The target was the large ribosomal subunit protein uL23 from the PVC group.

Target sequence: MKHAGIIRKVQITEKGTKLACENQYILEVAPKANKIEIKSAVEKYFGVHVLAVRTQNYKGTLRTLKNRRVVRDSGWKRAIVTVKAGERIESVS

Starting binder sequence: SEEEEEELEIEVIIILNKLRRAVRANEASASREVRKYVRELIRLVPKMPRAMKRHVRRFLRRLKARSPRFAADLERALRAIDAHQ

Co-folded model of the target and the binder:
Amino acid sequence: MKHAGIIRKVQITEKGTKLACENQYILEVAPKANKIEIKSAVEKYFGVHVLAVRTQNYKGTLRTLKNRRVVRDSGWKRAIVTVKAGERIESVS
Amino acid sequence: SEEEEEELEIEVIIILNKLRRAVRANEASASREVRKYVRELIRLVPKMPRAMKRHVRRFLRRLKARSPRFAADLERALRAIDAHQ
């Protein structure tokens, strides 16, 4: 089964109230993925209807190489996905 | 490796969500899809960490309880998990 590599992790946030966070999910996604690609991947692979996608970009970690150059690891992107009420994304963590 | 664990986790999550969707449709035409996803899930069982097996077992039991039509297929997956711990 091809998952395309757009969605890297499904995270379930700690909830203060289950109702307030029940239809939103936090995902780690490929840094170059745009909102349209994320919505399509989530709908295709998890079988839910996506109402909204918000994204946050995070910079990669700085590393010093053996030749003393400083490079930045690839960044990462977090997506907050709002799904249709009554639908859920199942996770195994 | 960490990448392999992440790939396995996403693959299992995809299968569970597609399986739930097919079972909830509760149509005879979904039986081929249900059997397909059960077979794929069974193939992955030997690779699953113990914690993942517990989550999958719980999910399958809840899904089976709600689906007389597909109970036998879902029981097959449960037996495969129990055979590996």

All structures and effects on binding described here were predicted computationally, and none was measured.

## Trial 1: E9Q and I10V

Together, E9Q and I10V in the binder's first helix strengthened the modelled interaction. E9 had rested against target V92, whereas Q9 hydrogen-bonded to the backbone of target V10 and V92. The smaller valine kept isoleucine's contact with target H3 but lost R8 and K9, and binder E6 now met that lysine. The new hydrogen bonds may explain the gain, although neither change was tested alone. This variant became the template, the design on which further changes were made.

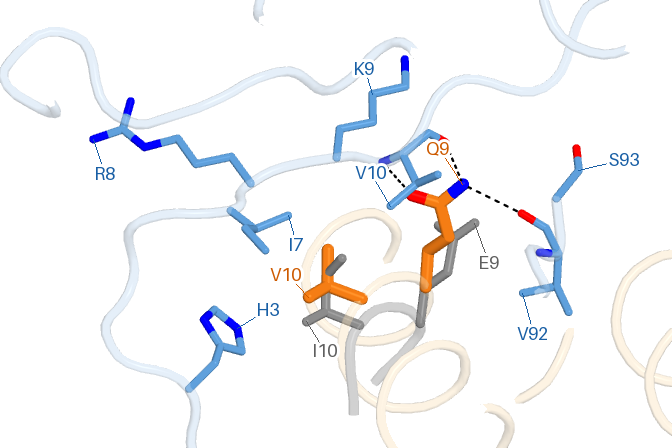
E9Q and I10V near target H3, K9, V10 and V92, with old side chains in gray, new ones in orange and target residues in blue. In every panel, a dashed line is a polar contact in that particular model; the text goes by what most predictions agree on, which may be fewer bonds.

## Trial 2: H55Y

H55Y, in the third helix, made the modelled interaction much weaker. The histidine had hydrogen-bonded to target E90 and the S91 backbone while lying against S91 and V92. With tyrosine, the binder could not be placed reliably. The larger ring may have been unable to reproduce those bonds in this template.

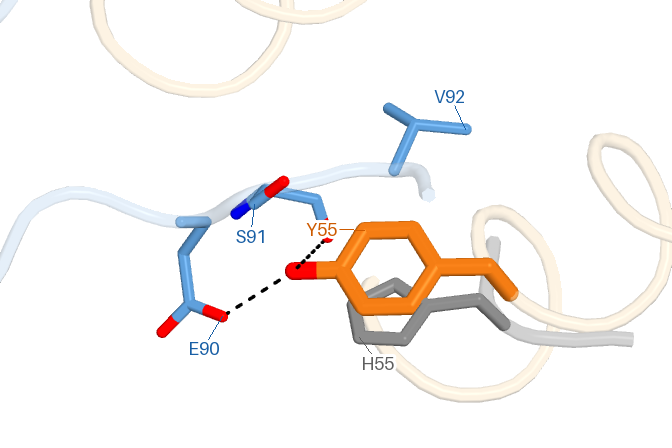
H55Y beside target E90, S91 and V92.

## Trial 3: R20N and H55I

The modelled interaction weakened sharply with R20N and H55I. In the first helix, R20 had formed a salt bridge with target E90 and a hydrogen bond to the R88 backbone. Asparagine is shorter and uncharged, and isoleucine lacks histidine's hydrogen-bonding groups. Either loss could have mattered, but no dependable complex emerged to distinguish them.

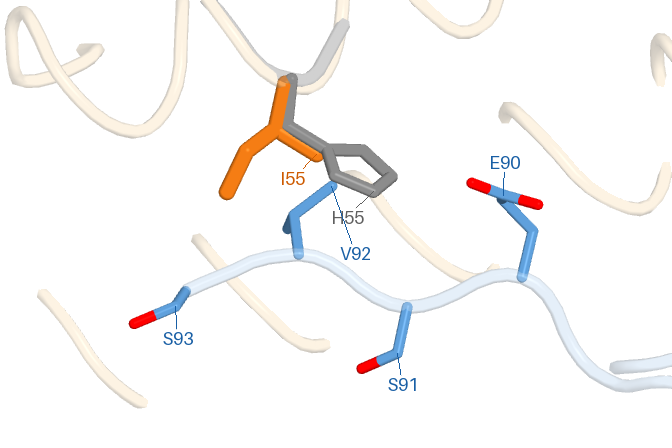
H55I overlaid on the template's pose, near target E90 to S93.

## Trial 4: V12A and R43A

Combining V12A in the first helix with R43A in the second gave a weaker modelled interaction. A12 still touched target V92, while position 43 lost a marginal contact with target M1. Binder E6 also left target K9, and Q9 lost its bond to the V92 backbone, suggesting that the smaller side chains had let the first helix shift.

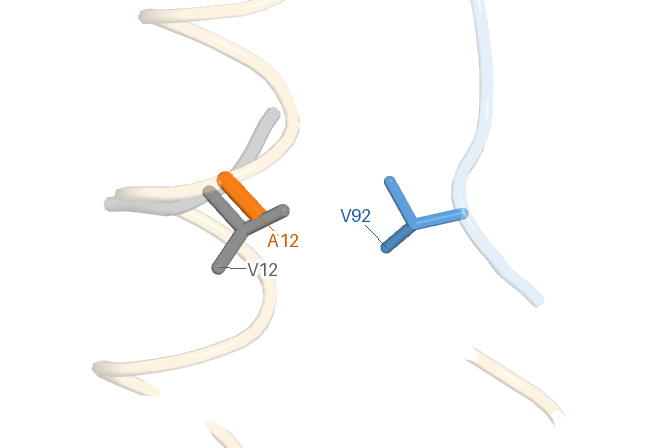
V12A beside target V92.

## Trial 5: E6W, Q9Y and R43V

With E6W, Q9Y and R43V, the modelled interaction became far weaker. E6 had lain against target K9, Q9 had bonded to the target backbone, and R43 had only grazed target M1. The variant's position was uncertain. Two bulky aromatics may have crowded the start of the first helix, where tyrosine also removed the glutamine amide.

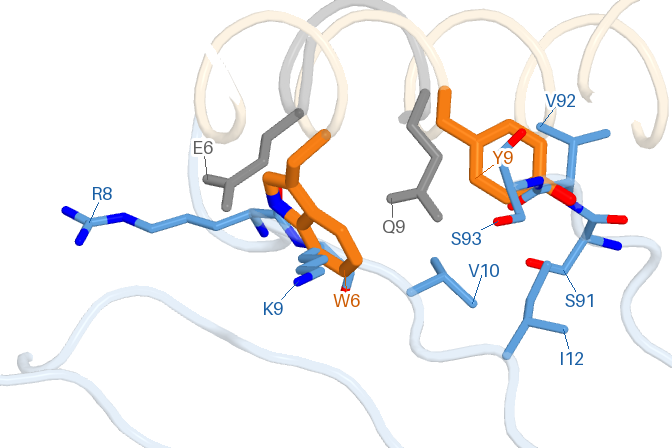
E6W and Q9Y superimposed on the template's pose, near target R8, K9, V10 and V92.

## Trial 6: E11K

The charge reversal E11K, in the first helix, weakened the modelled interaction. Glutamate had hydrogen-bonded to the backbone of target M1, but lysine found no lasting partner, and binder V10 and I14 both lost contact with target H3. A hydrogen-bond acceptor here probably helped hold the target's N-terminus against the helix, a role lysine's side chain cannot fill.

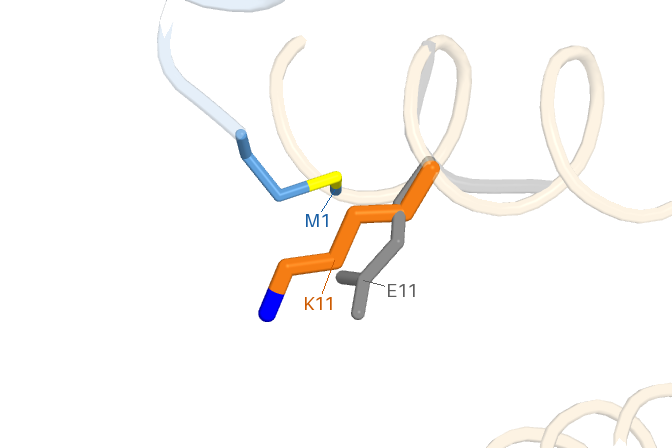
E11K beside target M1.

## Trial 7: Q9M and N17F

A large weakening of the modelled interaction followed Q9M and N17F. Both first-helix amides had bonded to the target backbone, Q9 at V10 and V92, and N17 at E90. N17 had also nestled against target F46, I89 and E90. The hydrophobic replacements could not make such bonds, which may be why no convincing binding arrangement was found.

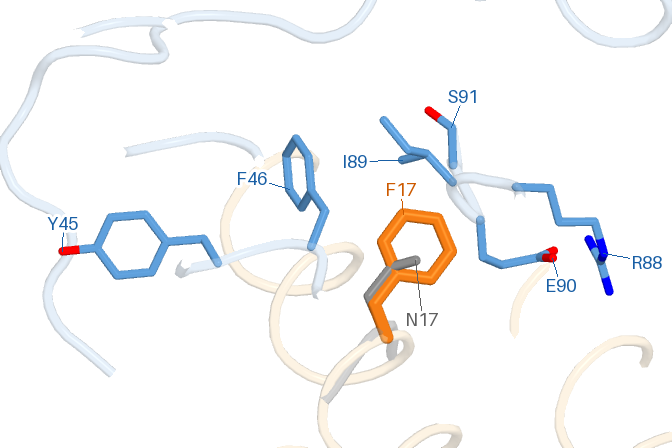
N17F laid onto the template's pose, near target F46, I89 and E90.

## Trial 8: F59R

F59R, in the third helix, left the modelled interaction much weaker. Arginine retained phenylalanine's contact with target E90 and added both a salt bridge to it and a hydrogen bond to the S91 backbone. Other packing contacts appeared too, but binder Q9 lost its backbone bonds and N17 parted from target I89. The local gains seem to have come at the expense of the first helix's fit.

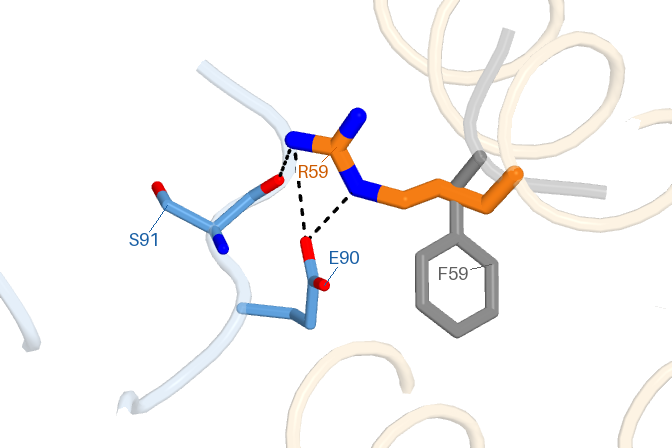
F59R beside target E90 and S91.

## Trial 9: I14M

The single change I14M greatly weakened the modelled interaction. From the middle of the first helix, I14 had pressed against the rings of target H3, Y45 and F46, whereas the variant had no reliable placement. Methionine is also hydrophobic, so this patch probably depended on isoleucine's compact, branched shape.

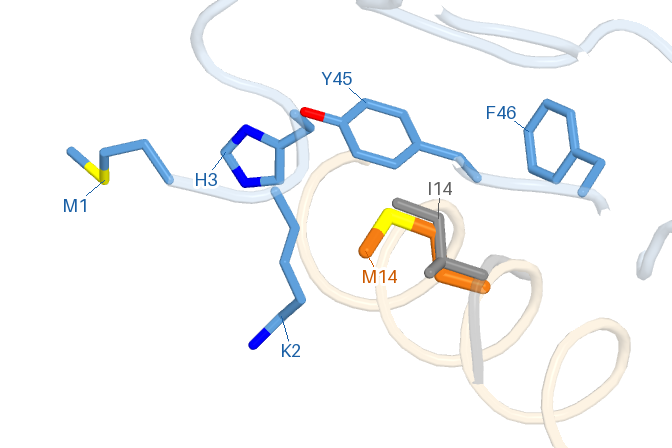
I14M among target M1, H3, Y45 and F46.

## Trial 10: V10Q, R20L and Y37W

Introducing V10Q, R20L and Y37W produced a far weaker modelled interaction. Binder V10 had touched target H3, R20 had paired with target E90, and Y37 in the second helix had contacted target M1. Added polarity, a lost salt bridge and a larger ring were all possible causes, and the complex was too uncertain to separate them.

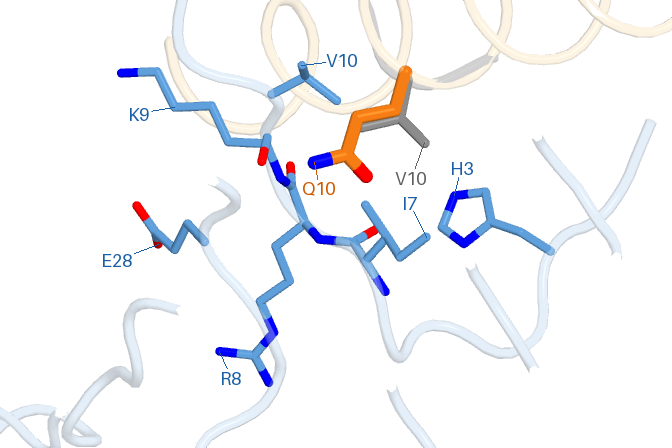
V10Q overlaid on the template's pose, near target H3, I7, R8 and K9.

## Trial 11: E6N

The modelled interaction grew stronger with E6N, early in the first helix. Both side chains lay against target K9, but glutamate had also placed a negative charge near target E28. Neutral asparagine probably relieved that repulsion while preserving the contact. The change was carried into the template.

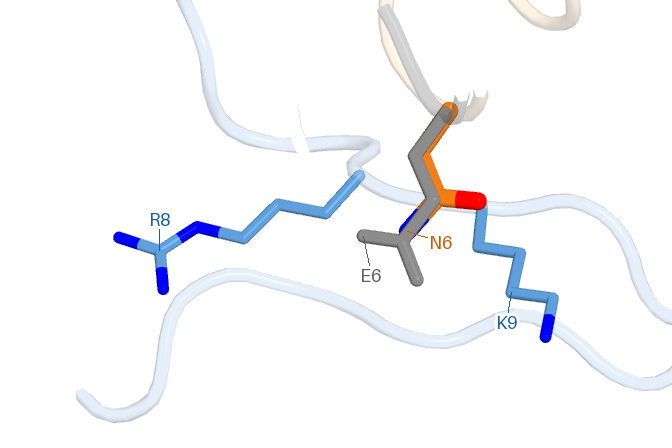
E6N beside target R8 and K9.

## Trial 12: R20K and F59Y

Against the new template, R20K and F59Y weakened the modelled interaction severely. K20 kept the hydrogen bond to the backbone of target R88 but lacked arginine's salt bridge to E90. Y59 met E90 as phenylalanine had, and binder Q9 no longer packed against target V92. The missing salt bridge was a plausible cause, though either change could have been responsible.

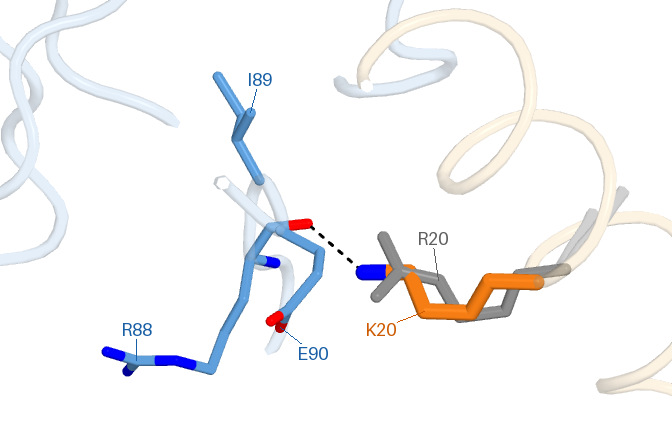
R20K near target R88, I89 and E90.

## Trial 13: R20K

On its own, R20K left the modelled interaction essentially unchanged, and it was not adopted. Lysine now kept both the bond to the target R88 backbone and the salt bridge with E90, although binder Q9 lost its hold on target V92 and R21 its bond to target G47. The preceding loss therefore appeared to stem from F59Y, alone or in combination with lysine.

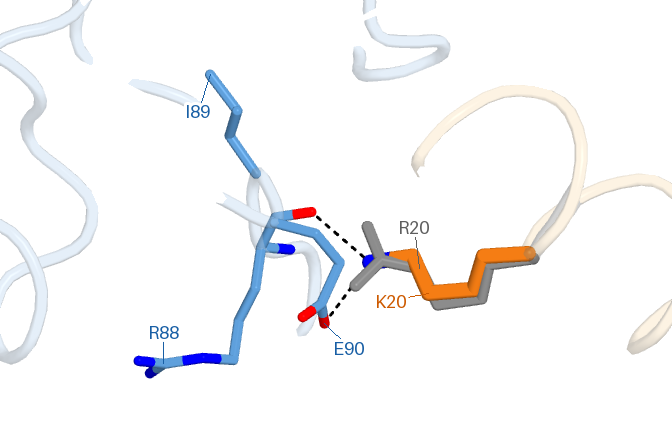
R20K as a single change, beside target R88, I89 and E90.

## Trial 14: L16M, K18Q and H55Y

L16M, K18Q and H55Y yielded a stronger modelled interaction, and all three entered the template. In the first helix, M16 kept leucine's contact with target E90 and also reached V92. Q18 retained lysine's bond to the target K44 backbone, exchanged packing against Y45 for a bond to its backbone, and touched M1. Y55 extended histidine's contact with target V92 to S93.

H55Y had been very damaging in trial 2, so its effect depended on context. By this trial H55 no longer made its earlier hydrogen bonds, which perhaps made it easier to replace. No single change could be credited with the gain.

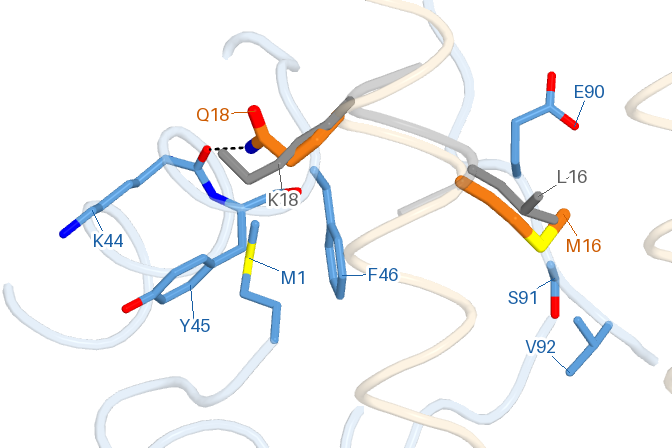
K18Q and L16M near target M1, K44, Y45, E90 and V92.

## Trial 15: Q9G, I15V and N17A

The modelled interaction was much weaker after Q9G, I15V and N17A, all in the first helix. I15 had merely brushed target M1, but Q9 and N17 had bonded to the backbone of target V10 and E90. As in trial 7, a variant lacking both amides could not be positioned with confidence. Glycine may also have destabilized the helix.

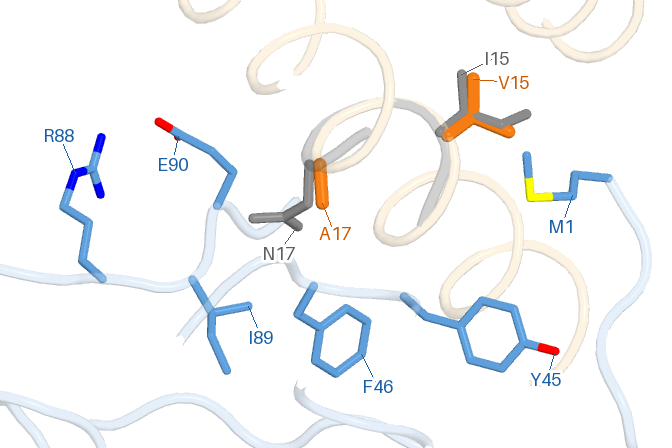
N17A and I15V superimposed on the template's pose, near target M1, F46 and E90.

## Trial 16: R20K, A51S and Y55A

R20K, A51S and Y55A made little difference to the modelled interaction, so the template was retained. K20 preserved arginine's bonds to target R88 and E90. In the third helix, S51 gained a glancing contact with target V92, while A55 kept V92 but lost S93. A large ring at position 55 thus seemed dispensable in this setting.

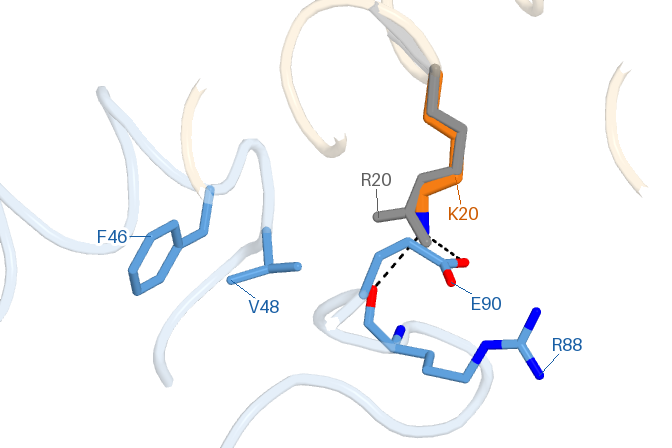
R20K near target F46, V48, R88 and E90.

## Trial 17: M16V

M16V made the modelled interaction weaker. Methionine had lain against target E90 and V92, which the shorter valine scarcely reached. New contacts from binder V12 to V92 and from Y55 to E90 did not compensate, suggesting that side-chain length mattered at position 16.

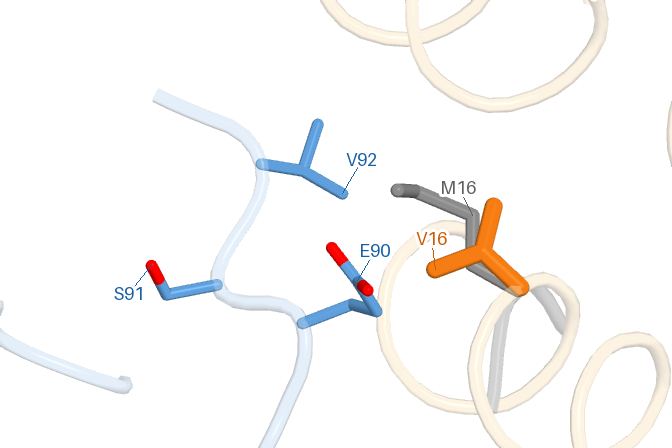
M16V beside target E90, S91 and V92.

## Trial 18: R20F and F59W

Pairing R20F with F59W weakened the modelled interaction. F20 still touched target E90 but gave up the salt bridge and the bond to the R88 backbone. W59 added a hydrogen bond to E90, and binder positions 20 and 62 no longer held positive charge near target R88. The loss of arginine's bonds probably outweighed these benefits.

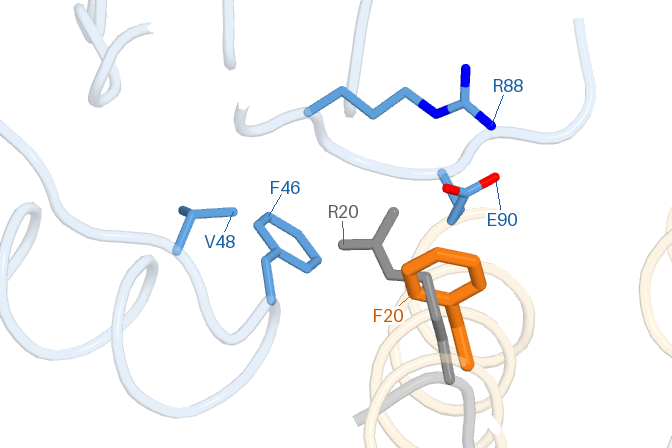
R20F near target F46, V48, R88 and E90.

## The final design

The best design was the template from trial 14, which carried E6N, E9Q, I10V, L16M, K18Q and H55Y. Its interface was predicted with confidence, and its modelled interaction was far stronger than that of the starting binder.

Final binder sequence: SEEEENELQVEVIIIMNQLRRAVRANEASASREVRKYVRELIRLVPKMPRAMKRYVRRFLRRLKARSPRFAADLERALRAIDAHQ

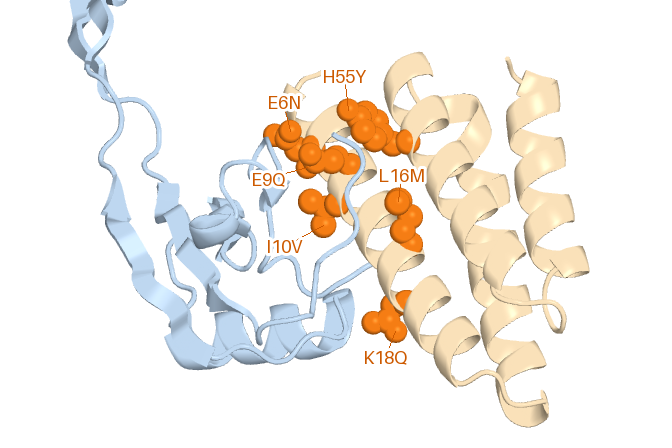
The whole final complex, with the target in pale blue, the binder in pale orange and side chains that differ from the start as orange spheres.

The predictions favored an interface carried by the binder's first helix. Its hydrophobic center comprised V10 against target H3 and I7 to K9, I13 against target V10, F46, S91 and V92, and a branched I14 against target M1, H3, Y45 and F46. Position 16 was best served by a side chain long enough to reach target E90 and V92. Around this center, amides at 9, 17 and 18 and glutamate at 11 bonded to the target backbone. A neutral residue suited position 6, near target E28, and either arginine or lysine suited position 20 when paired with target E90. In the third helix, phenylalanine was preferred at 59, whereas the preference at 55 depended on the surrounding design.

The predictions disfavored methionine at 14, valine at 16, lysine at 11 and arginine at 59. They also went against every combination that removed the amides at 9 and 17 or the positive charge at 20, although those changes were never tested singly.